Interface mutations in a nanobody directed at the transcription factor Pcc1 from Geoglobus

The surface covered by the binder is formed mostly by target helices. Ile16, Ile20, Val22, Leu63, Ala66, Val73 and Ile74 make much of it nonpolar, with Cys67 and Thr70 among them. Glu19 and Glu23 add negative charge, Ser59 a small polar group and Arg62 positive charge. Loop residues Lys24, Pro25 and Gly77 complete the site. Such a surface offers greasy contacts for nonpolar side chains and acidic partners for basic ones. The target is Pcc1, and the sequence modelled may be one domain of it.

Target sequence: MRAKIEISGKKDWLRILKEIFVEKPEDRRSRAKVYLTDEKFVIEIIADDLIALRASVNSYLRLIRACIGTLEVIENG

The binder is a nanobody, which meets its target largely through three loops, CDR1, CDR2 and CDR3. Its residues are numbered sequentially along the chain shown, not by an antibody scheme. All structures and binding outcomes described here were computed, not measured. Each trial was compared with the working design, the best found up to that point.

Starting binder sequence: QVQLQESGGGLVQPGGSLRLSCAASGSDIRILMMGWYRQPPGKQREWVATILSRGSIHYADSVKGRFAISRDNAKNTVYLQMNDLKPEDTAVYYCNALTEDGASWGQGTQVTVSS

The two are predicted to dock like this:
Amino acid sequence: MRAKIEISGKKDWLRILKEIFVEKPEDRRSRAKVYLTDEKFVIEIIADDLIALRASVNSYLRLIRACIGTLEVIENG
Amino acid sequence: QVQLQESGGGLVQPGGSLRLSCAASGSDIRILMMGWYRQPPGKQREWVATILSRGSIHYADSVKGRFAISRDNAKNTVYLQMNDLKPEDTAVYYCNALTEDGASWGQGTQVTVSS
Repeated sequence: MRAKIEISGKKDWLRILKEIFVEKPEDRRSRAKVYLTDEKFVIEIIADDLIALRASVNSYLRLIRACIGTLEVIENG
Repeated sequence: QVQLQESGGGLVQPGGSLRLSCAASGSDIRILMMGWYRQPPGKQREWVATILSRGSIHYADSVKGRFAISRDNAKNTVYLQMNDLKPEDTAVYYCNALTEDGASWGQGTQVTVSS
């Protein structure tokens, strides 16, 4: 099963997100690829089943939420 | 939860220097970024500097060229070297860390720049 998370925004934010998010090593049930395009930060997740997919997606979304306040401060400084 | 302990604050004359330290402990959770904030008397807390896990560094405009953030990964410690200190740098300085579980804050260390 596959999921893709795409985030659009300012170029500096996308570079910071890429640096924060480290590609996780493959485990038995899921893996992810994290990369930039010119306009997007992308997380591609491949999981064996829906349970593994949900857990991986939720983990990434939690990290994005935790980053939001810090990114706003960096932008306004 | 990551626990943060600041040290190195004190009283210094204008033009002087101080080095703040922030030691992180109490968790095996990966730290994604660390930074320094300050709260001047009667004002809201403001950002000073941030260092990301891969070494990228960002500063507030008011401290660029005078302050330097650095990290010792072996000690899980972040430093703020403050040079050419001015009375307006007077504040309580707080360490902040971002982990997978969210942000953690230290208790703060007082920096006073006065004749």

Trial 1 tested p.Glu100Ala in CDR3. The mutant is predicted to bind better, and the mutation was carried forward. The starting design had no reliable modelled placement, so its contacts cannot be compared. In the new model, binder Ala100 lay against target Lys24, and its backbone hydrogen-bonded to Arg62. Removing an acidic side chain that lacked a settled partner may have helped.

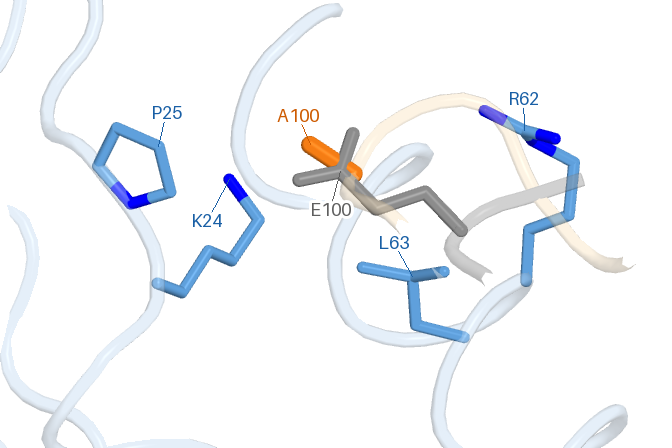
Close-up of p.Glu100Ala, with the old side chain in gray, the new one in orange and target residues Lys24, Pro25, Arg62 and Leu63 in blue. Throughout, dashed lines are the polar contacts of just the one model drawn; a bond that most other predictions lack is treated as absent in the text.

Trial 2 tested p.Met34Arg in CDR1. Predicted binding was essentially unchanged, and the working design kept Met34. Neither side chain had a steady target contact. Nearby binder Leu32 gained packing against target Leu63, without any clear computed benefit. Position 34 probably lies too far from the target for its chemistry to matter much directly.

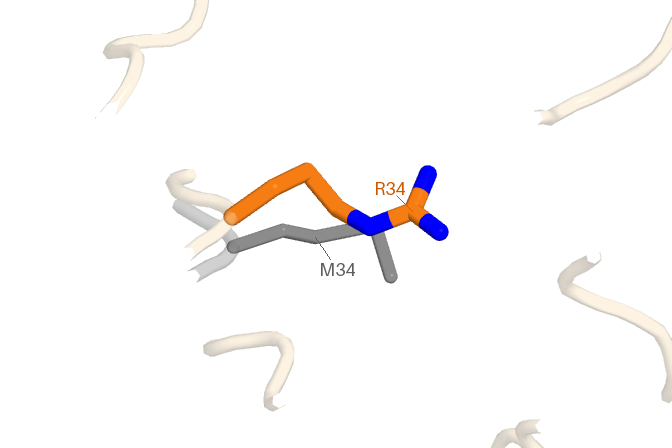
Close-up of p.Met34Arg, with no target residue close enough to be drawn.

Trial 3 combined p.Leu52Lys + p.His58Leu, both in CDR2. Predicted binding was greatly reduced, and neither mutation was kept. In the working design, Leu52 packed against target Ile16, Glu19 and Ile20, while His58 touched Ile74. The double mutant had no reliable placement, so its new contacts are unknown. Putting a charged lysine in place of a leucine among isoleucines is a plausible cost, but the pair cannot be separated.

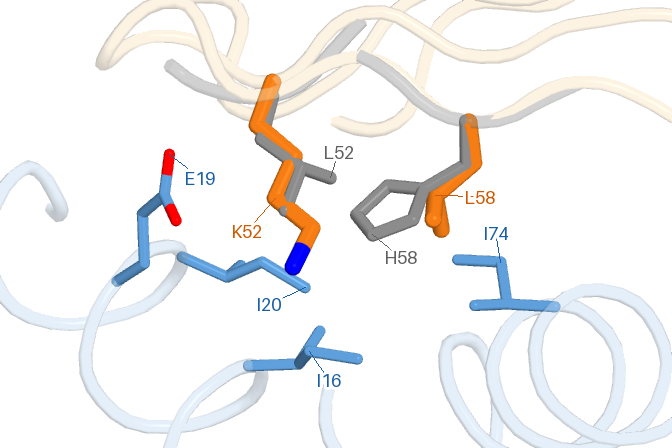
Close-up of p.Leu52Lys + p.His58Leu, laid onto the earlier design's pose, with target residues Ile16, Glu19, Ile20 and Ile74.

Trial 4 tested p.Ser56Arg in CDR2. The mutant is predicted to bind worse, so Ser56 stayed. That serine had hydrogen-bonded to target Glu19 through both its backbone and its side chain. Arginine's positive charge should suit a glutamate, yet the mutant had no reliable modelled placement. The contacts therefore do not explain the result.

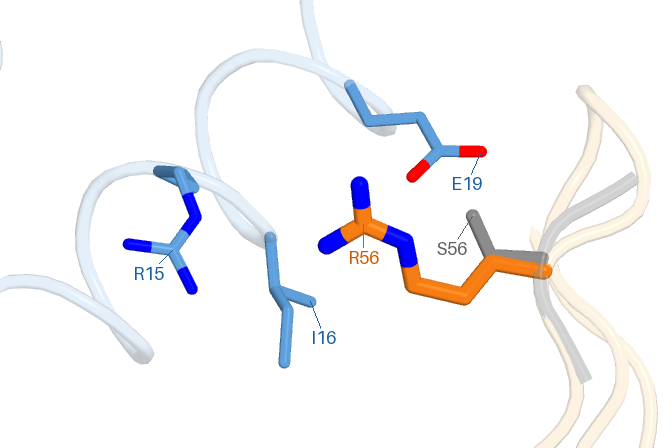
Close-up of p.Ser56Arg, with target residues Arg15, Ile16 and Glu19.

Trial 5 tested p.Leu98Asn in CDR3. Computed binding went down, and Leu98 was retained. Leucine had packed against target Leu63; asparagine instead hydrogen-bonded to the backbone of Ala66 and to Thr70. Elsewhere, binder Arg30 lost its packing against Pro25, and binder Arg54 came near the like charge of target Lys18. The new polar contacts probably did not repay the lost nonpolar one.

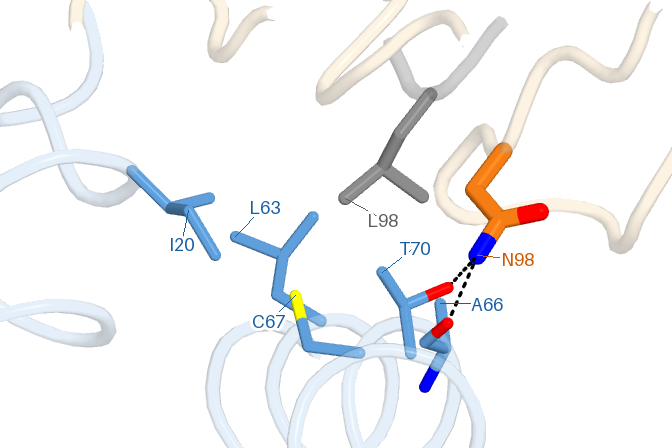
Close-up of p.Leu98Asn, with target residues Ile20, Leu63, Ala66, Cys67 and Thr70.

Trial 6 tested p.Ala100Asp in CDR3. Predicted binding was reduced, and the working design kept Ala100. Alanine's packing against target Lys24 and its backbone hydrogen bond to Arg62 both disappeared, leaving aspartate with only slight contact with Lys24 and Pro25. Although opposite charges attract, no salt bridge to Lys24 formed in the model. The acidic group was probably left without adequate compensation.

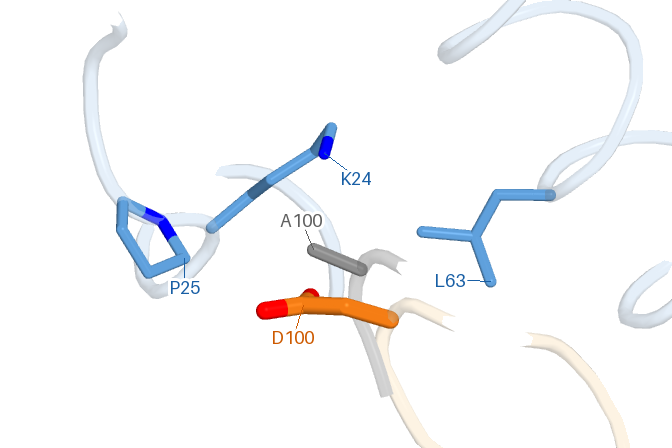
Close-up of p.Ala100Asp, with target residues Lys24, Pro25 and Leu63.

Trial 7 combined p.Arg30Lys in CDR1 + p.Ser53Ala in CDR2. The double mutant is predicted to bind better, and both mutations were carried forward. Lys30 kept the salt bridge to target Glu23 and the packing against Pro25, and also packed against Glu23. Ala53 still lay against Glu23 but gave up serine's hydrogen bond to the backbone of Glu19. The improvement belongs to the pair; neither mutation was isolated.

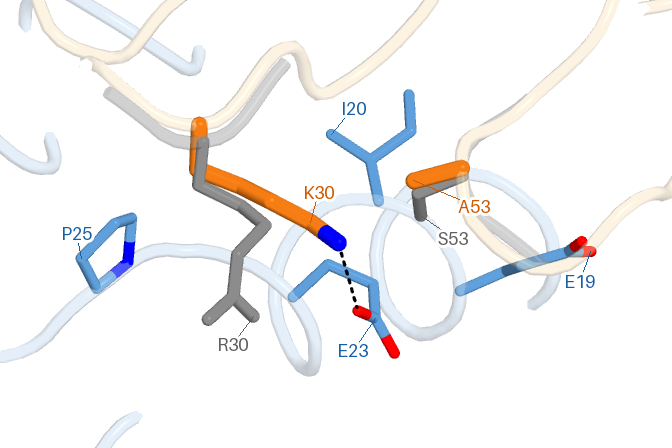
Close-up of p.Arg30Lys + p.Ser53Ala, with target residues Glu19, Ile20, Glu23 and Pro25.

Trial 8 tested p.Ala100Glu in CDR3, restoring the starting residue in the changed background. Computed binding went down sharply, and Ala100 remained. Glutamate packed against target Pro25, but alanine's contact with Lys24 and backbone hydrogen bond to Arg62 were lost. As with aspartate, no salt bridge to Lys24 appeared, so an unpaired negative charge is a likely burden.

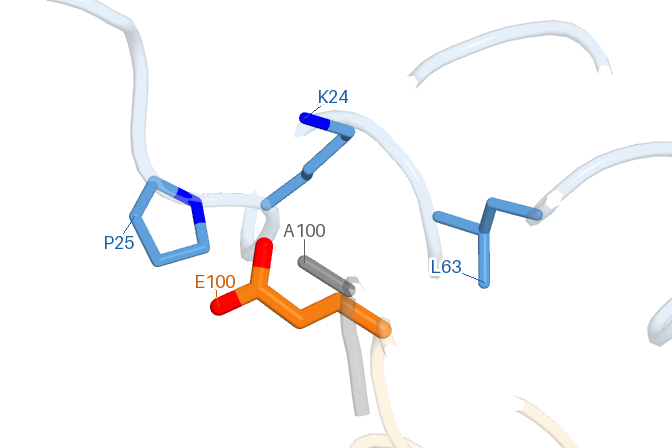
Close-up of p.Ala100Glu, with target residues Lys24, Pro25 and Leu63.

Trial 9 combined p.Leu52Phe in CDR2 + p.Gly102Asn in CDR3. The double mutant is predicted to bind far worse, and neither mutation was kept. Phe52 packed against target Ile16, Ile20 and Ile74, whereas Leu52 had packed against Glu19 and Ile20. Gly102's slight contact with Arg62 vanished in the asparagine variant. Phenylalanine's greater bulk may have fitted poorly, but the two effects cannot be told apart.

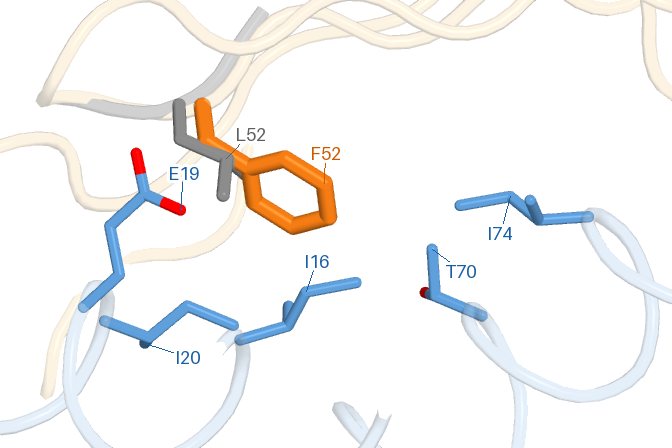
Close-up of p.Leu52Phe from the double mutant, with target residues Ile16, Glu19, Ile20, Thr70 and Ile74.

Trial 10 tested p.His58Trp in CDR2. Predicted binding was improved, and Trp58 joined the working design. Histidine had packed against target Ile74 alone; tryptophan reached both Ile16 and Ile74. Binder Thr50 also gained packing against Thr70, while Leu32 lost its contact with Leu63. A large, mostly nonpolar aromatic ring likely suits this pair of isoleucines better than the smaller, more polar histidine.

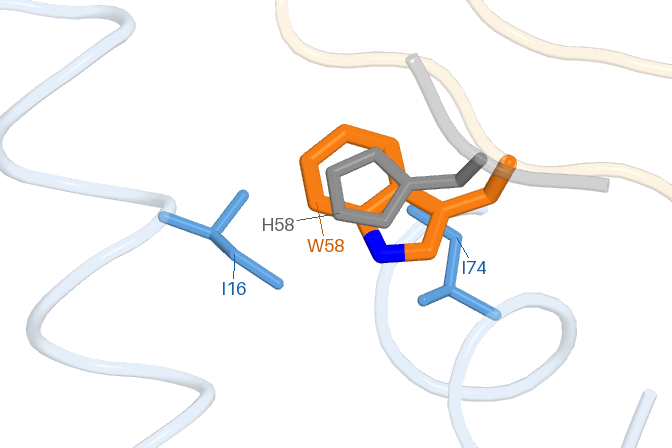
Close-up of p.His58Trp, with target residues Ile16 and Ile74.

Trial 11 returned to p.Ser56Arg in CDR2, now alongside Lys30, Ala53 and Trp58. This time the mutant is predicted to bind better, and Arg56 was carried forward. Serine's backbone and side-chain hydrogen bonds to target Glu19 gave way to a salt bridge with the same residue. Opposite charges offer a likely reason for the gain. Why the earlier background did not benefit remains unclear, since three other positions had changed in between.

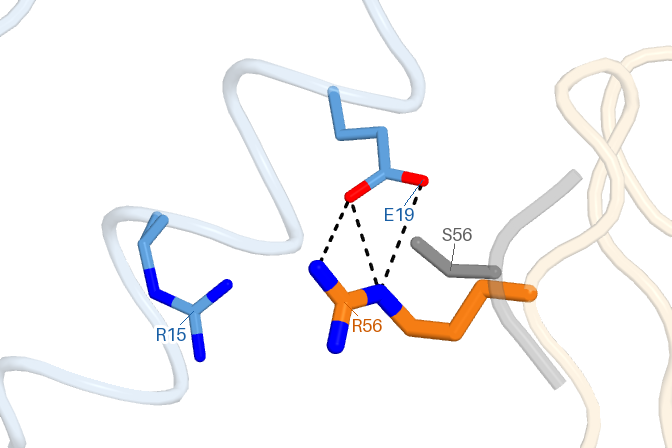
Close-up of p.Ser56Arg in the later background, with target residues Arg15 and Glu19.

Trial 12 combined p.Leu32Asn in CDR1 + p.Leu52Lys in CDR2. Predicted binding was greatly reduced, and both leucines stayed. Leu32 had packed against target Ile20, Glu23 and Lys24; Asn32 packed against Val22 and hydrogen-bonded to the backbone of Ile20. Lys52 formed a salt bridge with Glu19 but lost leucine's contact with Ile20. Binder Lys30 also lost its salt bridge to Glu23. The swap of nonpolar for polar groups probably cost more than it returned, though the shares are unknown.

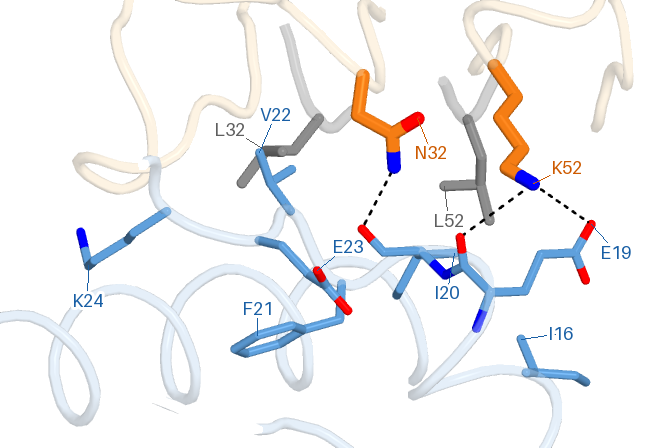
Close-up of p.Leu32Asn + p.Leu52Lys, with target residues Ile16, Glu19, Ile20, Phe21, Val22, Glu23 and Lys24.

Trial 13 tested p.Leu52Trp in CDR2. The mutant is predicted to bind far worse, and Leu52 was kept. Tryptophan packed against target Ile16, Ile20 and Leu71, but contact with Glu19 was lost. Around it, binder Trp47 lost Gly77 and Thr50 lost Ile74. The larger side chain may have disturbed its neighbors, despite making nonpolar contacts of its own.

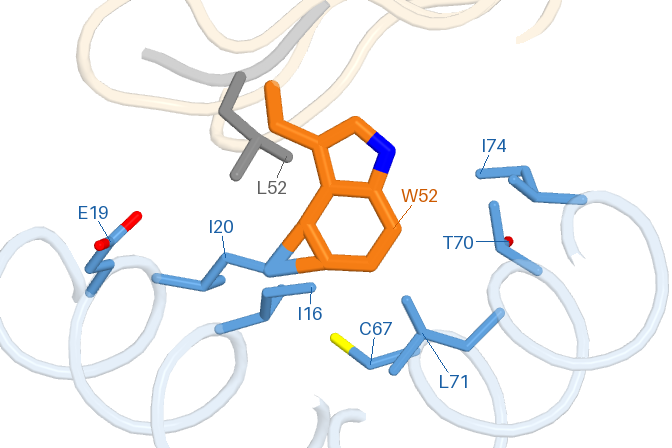
Close-up of p.Leu52Trp, with target residues Ile16, Glu19, Ile20, Cys67, Thr70, Leu71 and Ile74.

Trial 14 tested p.Thr50Ser in CDR2. Computed binding fell markedly, so Thr50 stayed. Threonine had packed against target Ile74, which serine only grazed. Binder Met33 also lost Cys67, and Ala53 lost Glu23. Serine lacks threonine's methyl group, and that missing nonpolar surface may matter beside an isoleucine.

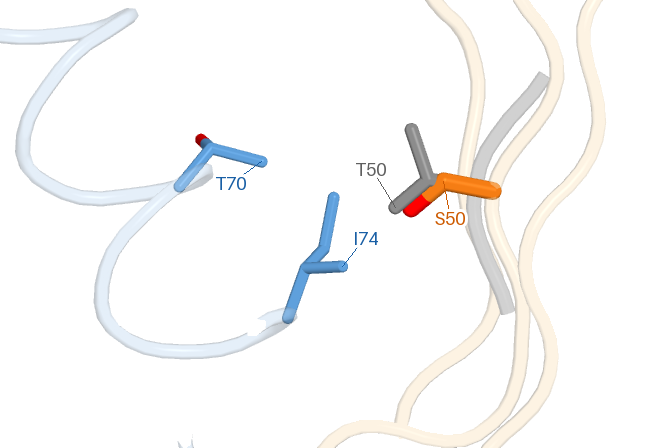
Close-up of p.Thr50Ser, with target residues Thr70 and Ile74.

Trial 15 tested p.Leu98Val in CDR3. Predicted binding was reduced, and the working design retained Leu98. Valine packed against target Ala66 instead of Leu63. It is nonpolar too, but smaller, so it probably filled this part of the surface less well. Binder Leu32 gained contact with Leu63, and the backbone of Ala100 hydrogen-bonded to Ser59, but neither was enough to offset the change.

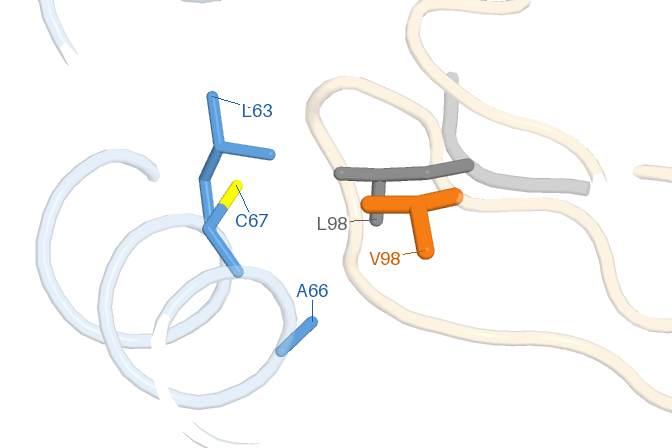
Close-up of p.Leu98Val, with target residues Leu63, Ala66 and Cys67.

Trial 16 tested p.Trp58Tyr in CDR2. The mutant is predicted to bind worse, and Trp58 was kept. Tyrosine packed against the same target residues, Ile16 and Ile74. However, binder Met33 lost Cys67 and Thr50 lost Ile74, while Asp61 gained packing against Gly77. Tyrosine's smaller, more polar ring may be a weaker match for the isoleucines.

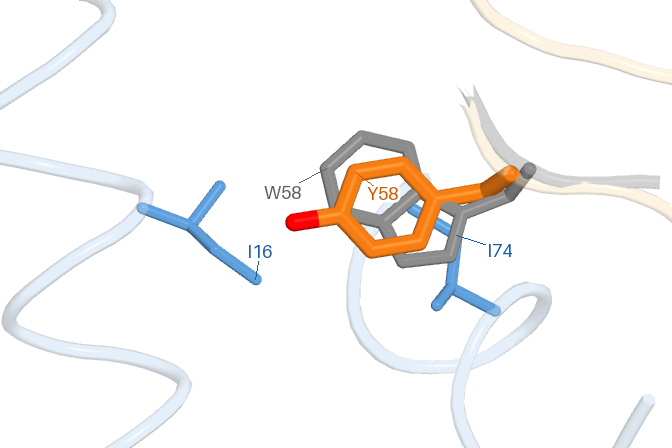
Close-up of p.Trp58Tyr, with target residues Ile16 and Ile74.

Trial 17 tested p.Thr99Ala in CDR3. Predicted binding was about the same, and Thr99 stayed. Both side chains made only marginal contact with target Leu63, which likely explains the small effect. Binder Leu98 gained packing against Ala66, with no clear computed benefit.

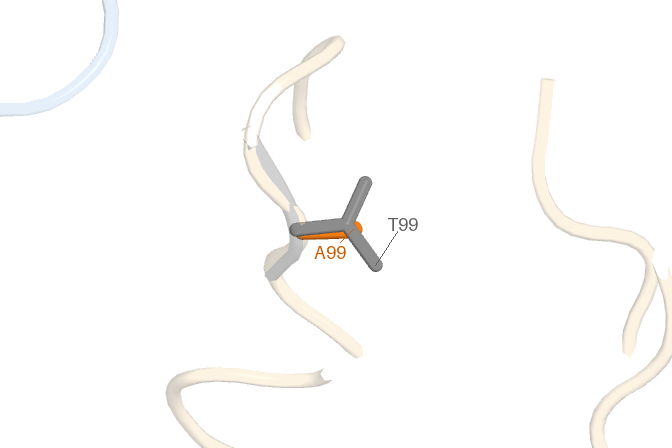
Close-up of p.Thr99Ala, with no target residue close enough to be drawn.

The best design overall was the one reached in trial 11, carrying p.Arg30Lys + p.Ser53Ala + p.Ser56Arg + p.His58Trp + p.Glu100Ala. It is predicted to bind far better than the starting design, and its modelled interface is confident.

Final binder sequence: QVQLQESGGGLVQPGGSLRLSCAASGSDIKILMMGWYRQPPGKQREWVATILARGRIWYADSVKGRFAISRDNAKNTVYLQMNDLKPEDTAVYYCNALTADGASWGQGTQVTVSS

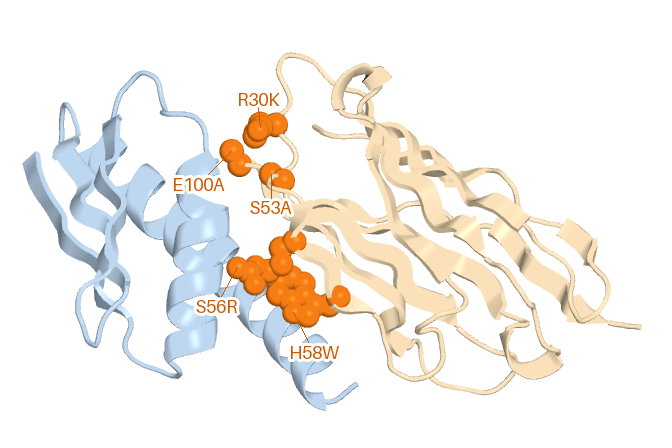
The whole final complex, with the target in pale blue, the binder in pale orange and the side chains that differ from the start as orange spheres.

For this target, the predictions favor a nonpolar core flanked by basic side chains. In CDR2, they favor tryptophan at position 58 against Ile16 and Ile74, over both histidine and tyrosine. They favor leucine at 52, near Glu19 and Ile20: tryptophan alone was far worse, while lysine and phenylalanine failed only in combinations. Threonine at 50 is favored over serine beside Ile74. In CDR3, leucine at 98 is favored over asparagine and valine, and small, uncharged alanine at 100 over either acidic residue, even with Lys24 nearby.

The acidic target residues call for positive charge. Lys30 and Arg54 pair with Glu23 in the final model, and Arg56 pairs with Glu19, although the benefit of Arg56 depended on the background. Lys30 and Ala53 were favored together, so their separate worth is unknown. Leu32 and Met33 add nonpolar contacts in CDR1; position 33 was never varied, and asparagine at 32 was tried only alongside another mutation. Positions 34 and 99 appear tolerant of the single changes tested. What the predictions advise against is placing acidic groups near Lys24 without a formed salt bridge, trading core nonpolar contacts for polar ones, and assuming that a bulkier side chain will fit.